The target is an ankyrin repeat protein from Paramecium: MTYEQSKALLEQSKCDEEFFRTIIGLSIQLKQFVNEDDIQSLTNFFNQNSGMIPFLRIFIDESSEQAVLYRYEEIIKYFINNSYQVTDKRILITLLQTTSFLKHDPPIEVLELLLKEGNVKPDEGTDDKFRTPLHLACKYGIKDFIKQFFKILIENGADINAIDKKKFTPLMYLQKQMQKEEGLDLIEKYMYQKGAETYVTSIF

The starting minibinder is: QRPKTTREQLREILEELDSNPGASHDELMRRYEAVKAGAVETVERAPELLDASRLGEIEALFRQ

Computed backbone of the complex, before any changes:
């Protein structure tokens, strides 16, 4: 659809073009404050524009996802605490990926808010191979910063025997990683104690 | 057709961590930082805000 076709749709809604330009201008400010990791300006922005918030919903949703990808933890906490839903359905996987990639401490406060108050299930948001956060934690190996993430998932009820698209359990990913990395024997024993299996024999 | 969003670019970098065991971490980190720097520049242009799909989403908010 061309720009002119899109503009015509807006005019059919009987919305003032000046009002839409105001929405776009506010969205640019919102994106800038999030891109700059500027929690103070972001807080002031929401306070000053409270009446416009419903019209900014799609931009708030996009900005929350972007804050997760940047690991801007104060902004992420602000969105959760103010009931601005963090809309990344793969948020636990994204946080795990960024923890591994950035070699950064796991975002403990964010994880606790998400799992206990944000209504995020520990297995929520599988990837396109149906891998849960536990599958990926095991795939990356249980390094110091991933170990804390792994424990939080287990403590919050992650399915230790979830299967991916190929019927692989998290333990199978760990055992494959053990071929490349030493120091995983105690974690494997811990997973067995929690009921981990290399093949799910459950009745279909 | 349209340029990739910042989010799409960052997700591709993270997915390459998963899919390419030969990828240099230093190169992926440089790409990640370049995407963050470029995001600041592209906010002023905001062409994604004029996309027909996005304008339709805004219009839906007004129909209440």

Every structure and outcome here comes from a model's predictions, and nothing is measured in a lab.

Could swapping L61→I give the binder a tighter hold on the target? No, the predicted hold stays similar. In the binder's third helix, leucine has no steady target contact, while isoleucine meets target I58 and makes a backbone hydrogen bond with target K7. These additions bring no evident benefit, so the starting design remains the baseline, the design to beat.

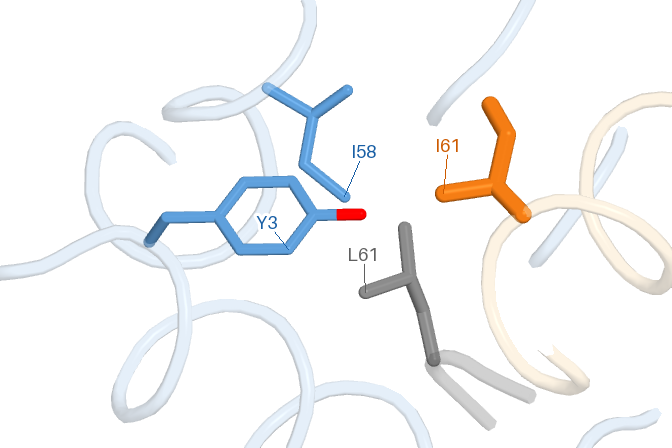
L61→I near target Y3 and I58, with the old side chain gray, the new one orange and target residues blue. Throughout, dashed lines are the polar contacts of just the one model drawn; the description keeps to bonds found in a majority of the models.

What consequence does F62→A have for binding? Essentially none is predicted. The third-helix phenylalanine rests against target F20, whereas alanine finds no lasting partner. The ring apparently contributes little, and the baseline stays.

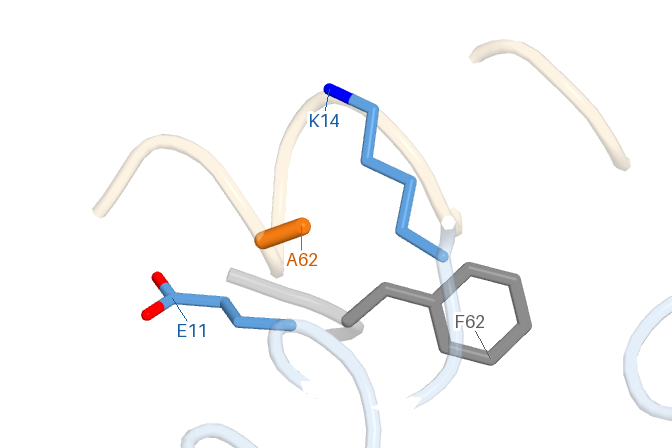
F62→A with target E11 and K14.

If only candidates that improve binding are kept, does T6→L qualify? It doesn't; predicted binding goes down. Threonine in the first helix lies against target Q66, and with leucine the binder cannot be placed reliably. A small polar side chain may suit that polar neighbor better.

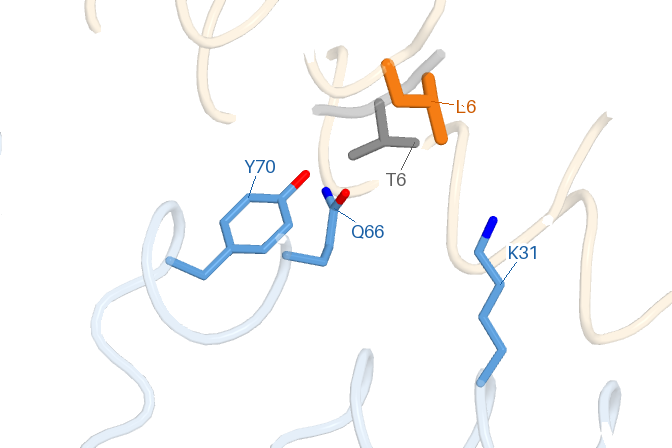
T6→L with target K31, Q66 and Y70.

Would the Y32→Q candidate bind less well than the baseline? Yes, far less well in the prediction. This second-helix tyrosine hydrogen-bonds to the backbone of target L69 and presses against target F101 and L102. Glutamine leaves the binding arrangement uncertain. It can form hydrogen bonds too, but probably lacks the ring's reach and broad packing surface.

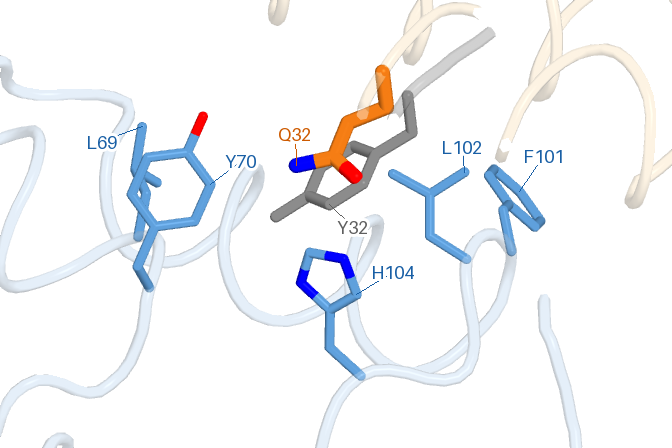
Y32→Q with target L69, Y70, F101 and L102.

What would you expect K36→E to do to binding strength, if anything? It is predicted to weaken it greatly. Lysine in the second helix lies along target Y70, and the glutamate candidate has no dependable placement. A shorter, negative side chain is plausibly a poor partner for an electron-rich aromatic ring.

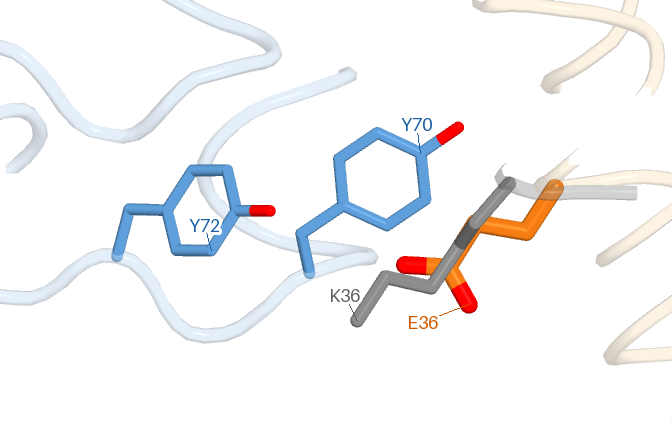
K36→E with target Y70 and Y72.

Hypothetically, would F62→L make binding worse or better? Far better, by prediction. Where phenylalanine touches target F20, leucine nestles against target S27, I28 and F59 and makes a backbone hydrogen bond with target K31. Binder V40 meets target N35, and binder R7 gains a salt bridge to target E62, though it also nears the like-charged K31. Since alanine at position 62 changes little, the gain probably comes from leucine's fit rather than mere removal of the ring. This candidate becomes the baseline.

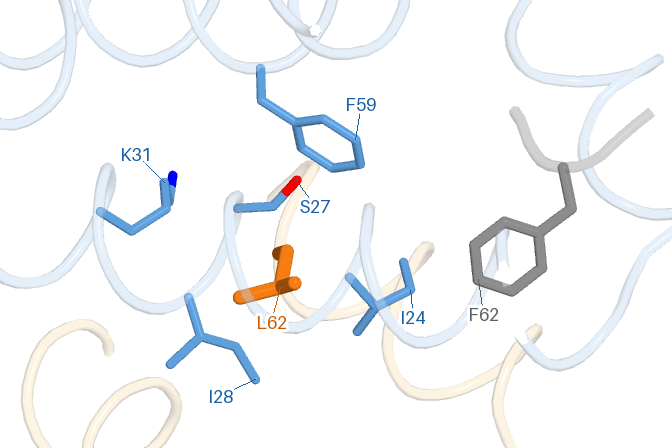
F62→L with target I24, S27, I28, K31 and F59.

Could Y32→V tighten the binder's hold? No, the modelled hold is much looser. Tyrosine links the target's L69 backbone with its F101 and L102, while valine yields no trustworthy complex. Being hydrophobic seems insufficient for a side chain so short and without a hydroxyl.

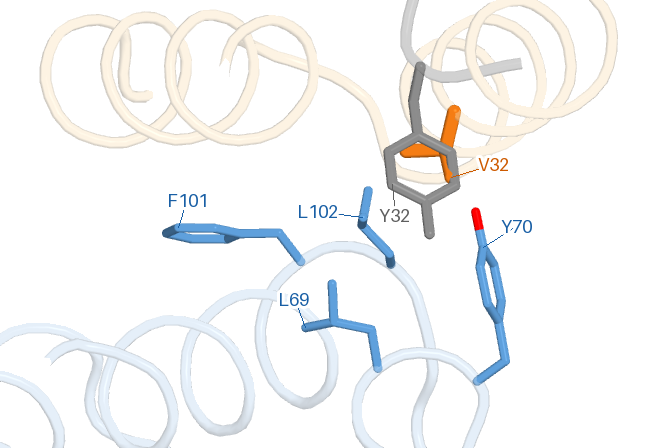
Y32→V with target L69, Y70, F101 and L102.

What effect does P47→Q have on binding? Predicted binding becomes stronger. Both residues touch target I28 from the second helix, and binder L50 and E59 actually lose contact with target I24 and F20, respectively. The contacts do not explain the gain, though glutamine may support the helix better by supplying the backbone NH that proline lacks. The swap joins F62→L in the baseline.

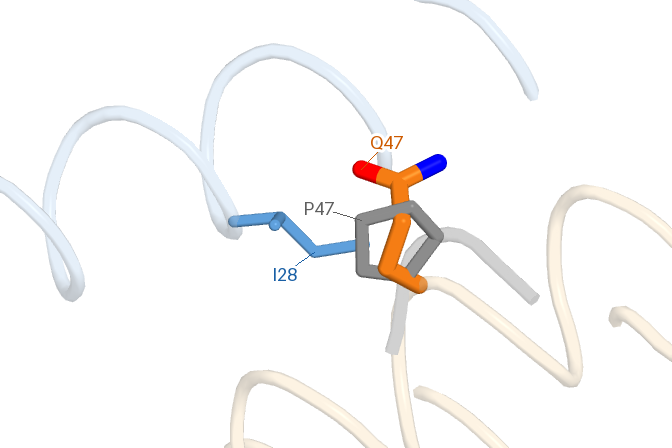
P47→Q with target I28.

With room only for improvements, does V40→L earn a place? It doesn't; computed binding drops. Valine in the second helix sits against target N35, whereas leucine only grazes target Q32, N35 and E36. Binder L62 picks up target S27, but the longer hydrophobic side chain at 40 seems ill suited to its polar surroundings.

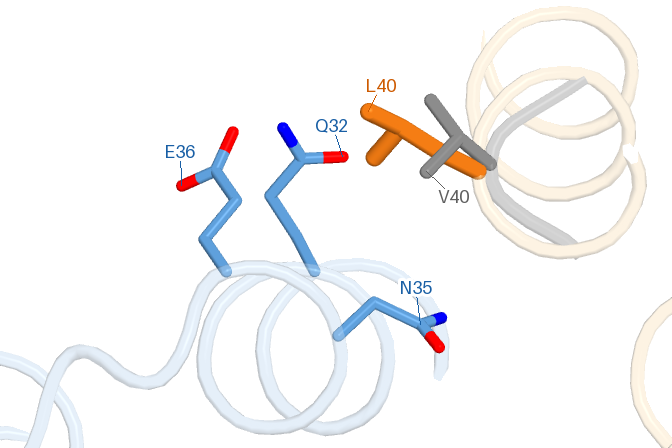
V40→L with target Q32, N35 and E36.

Would the M29→Y candidate bind less well than the baseline? Yes, it is predicted to. Either residue contacts target F101 and L102 from the second helix, but with tyrosine, binder K36 loses its baseline hydrogen bond to target Y72. Flexible methionine may fit this spot without disturbing its neighbors as a rigid ring would.

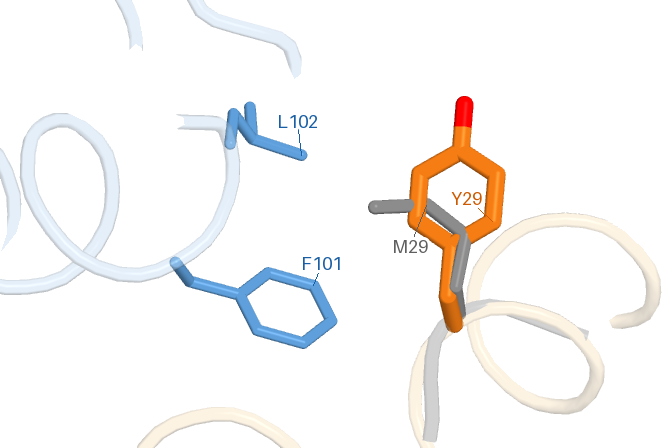
M29→Y with target F101 and L102.

What, if anything, should R63→L do to binding strength? The prediction is that it weakens it. The third-helix arginine hydrogen-bonds to target Y3, forms a salt bridge with target E62 and leans on target I58 and F59. Leucine keeps only the I58 and F59 contacts. Packing also shifts elsewhere, but the lost polar interactions are a likely cost.

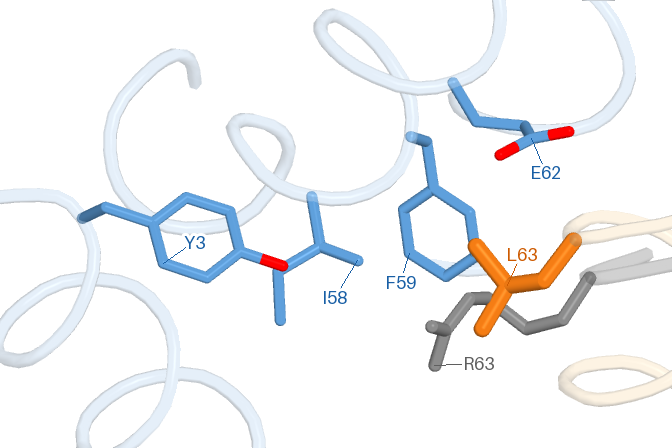
R63→L with target Y3, I58, F59 and E62.

Would L10→R make this a worse binder or a better one? Far worse, as modelled. Leucine in the first helix covers target L69 and Y70. Arginine keeps L69 and forms a salt bridge with target E65, but leaves Y70. The whole binder shifts, and its R7 moves from target E62, E65 and L69 toward T87 and D88. A new charge pair apparently cannot repay the disrupted packing.

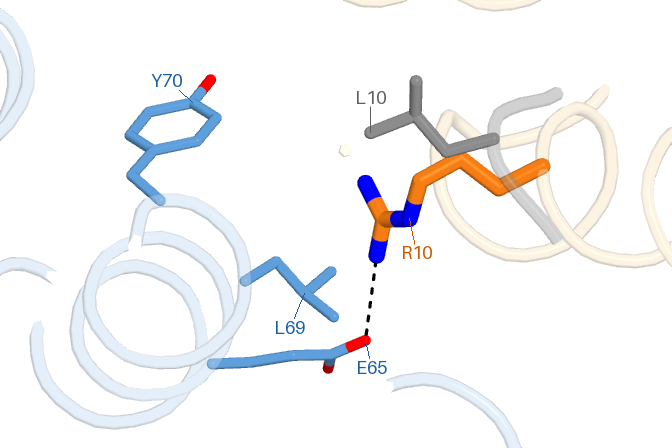
L10→R with target E65, L69 and Y70.

Could K36→L give the binder a firmer hold? No, a looser one is predicted. Leucine preserves lysine's packing against target Y70 but cannot hydrogen-bond to target Y72, and binder V40 loses target N35. This suggests that lysine's charged tip matters along with its hydrocarbon stem.

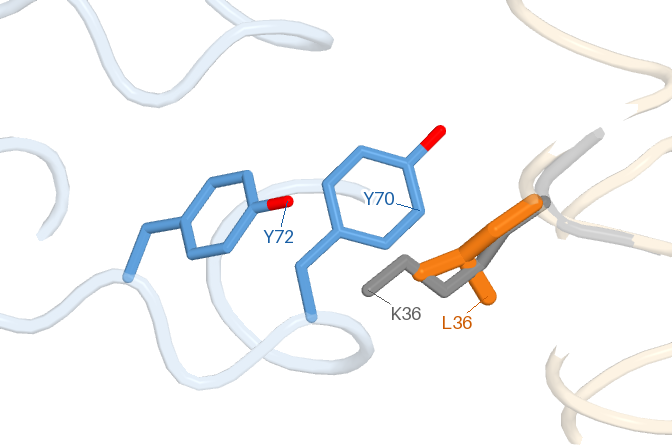
K36→L with target Y70 and Y72.

What consequence does L17→A have? Computed binding is about unchanged. Alanine in the first helix still reaches target F101, as leucine does, while binder D18 and A39 gain backbone hydrogen bonds with target K139 and N35, respectively. Bulk seems dispensable here, but without an improvement the baseline keeps leucine.

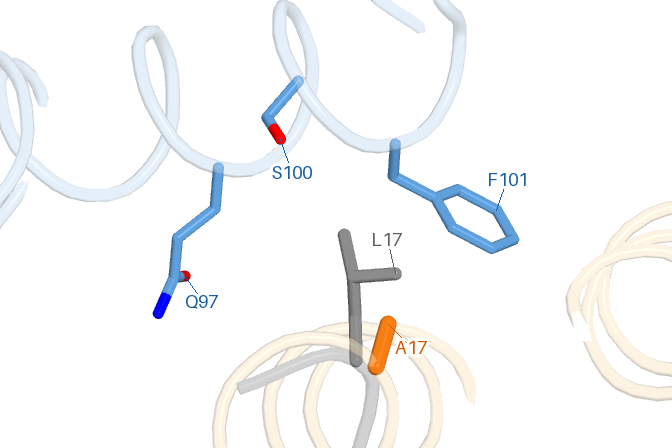
L17→A with target Q97, S100 and F101.

If a swap must improve binding to be kept, does K36→W qualify? It doesn't; predicted binding falls sharply. Lysine's contacts with target Y70 and Y72 give way to a complex too uncertain to interpret. Tryptophan may be too bulky, and like glutamate and leucine it lacks lysine's amino group.

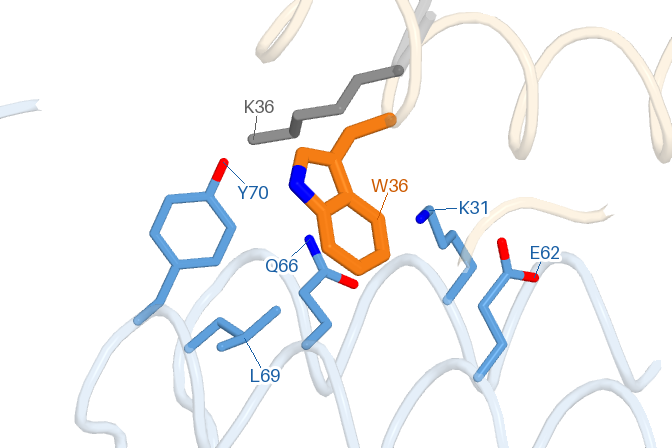
K36→W with target K31, E62, Q66, L69 and Y70.

Would the Y32→A candidate bind less well than the baseline? Yes, much less well in the model. Alanine retains none of tyrosine's contacts with target L69, F101 and L102. Binder R11 also loses target E65 and L69, and binder I13 loses F101, although binder L14 and D18 gain contacts. Together with glutamine and valine, this suggests that tyrosine anchors the area, without separating the roles of ring and hydroxyl.

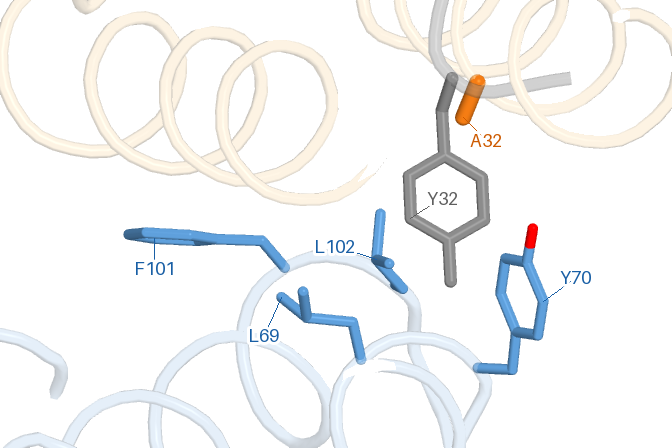
Y32→A with target L69, Y70, F101 and L102.

What would you expect I13→V to do to binding strength? Probably nothing, according to the prediction. Both side chains meet target F101 from the first helix, so isoleucine's extra carbon appears unimportant. The baseline is unchanged.

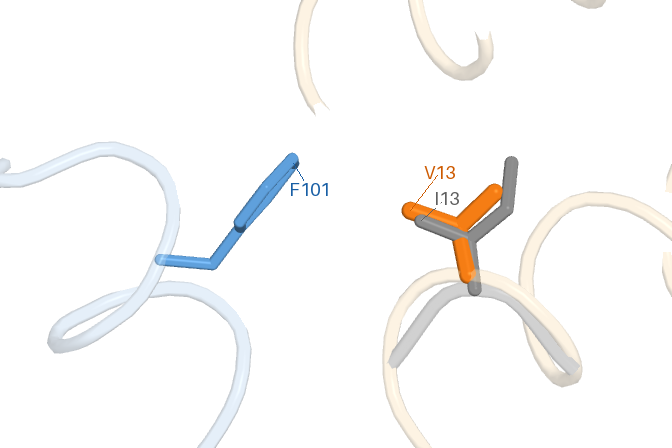
I13→V with target F101.

Hypothetically, would the binder swap I58→A make binding worse or better? Better, by prediction. Isoleucine in the third helix presses on target I24, which alanine only brushes. Binder L50 and E59 now reach I24, and E59 also meets target F20, while binder L55 loses target E17. The smaller side chain may let its neighbors settle closer, and the swap is kept.

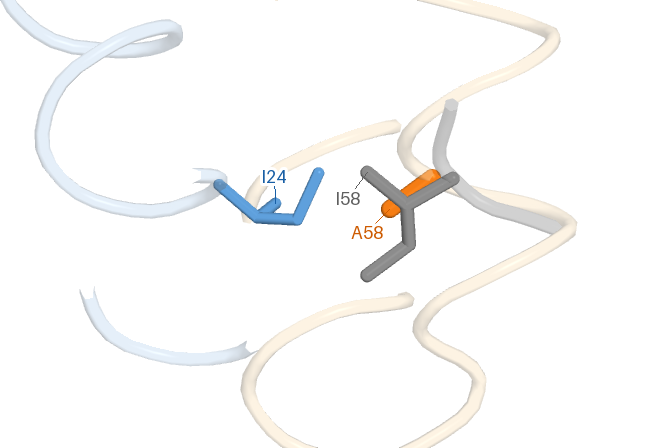
Binder I58→A with target I24.

The best design overall carries F62→L, P47→Q and I58→A, and is predicted to bind far better than the start: QRPKTTREQLREILEELDSNPGASHDELMRRYEAVKAGAVETVERAQELLDASRLGEAEALLRQ

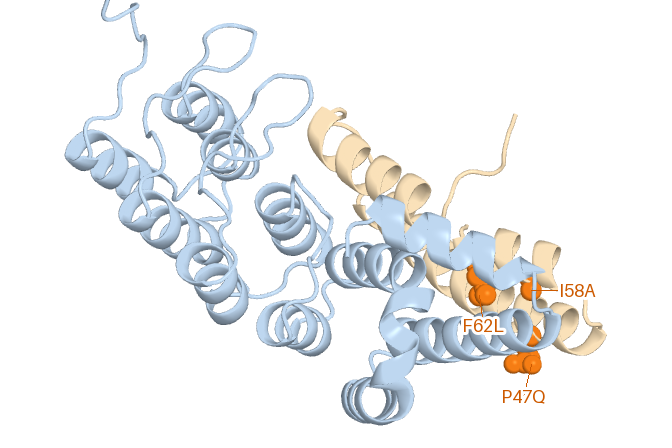
The final complex, with the target pale blue, the binder pale orange and side chains that differ from the start as orange spheres.

Against this target, the predictions favor a binder that covers the hydrophobic surface formed by target L69, Y70, F101 and L102. On the binder, that calls for tyrosine at 32 and lysine at 36, each combining packing with a hydrogen bond, plus leucine at 10 and flexible methionine at 29. Positions 13 and 17 each tolerate a smaller hydrophobic residue.

Around target I24, I28 and F59, the predictions favor fit over size: leucine at binder position 62, alanine at 58 and glutamine in place of proline at 47. Arginine at 63 adds a salt bridge to target E62.

The swaps to avoid, on this computed evidence, are those that remove the binder's Y32 ring, strip the positive tips from K36 or R63, put arginine at 10, or bring bulkier side chains to 6, 29 or 40.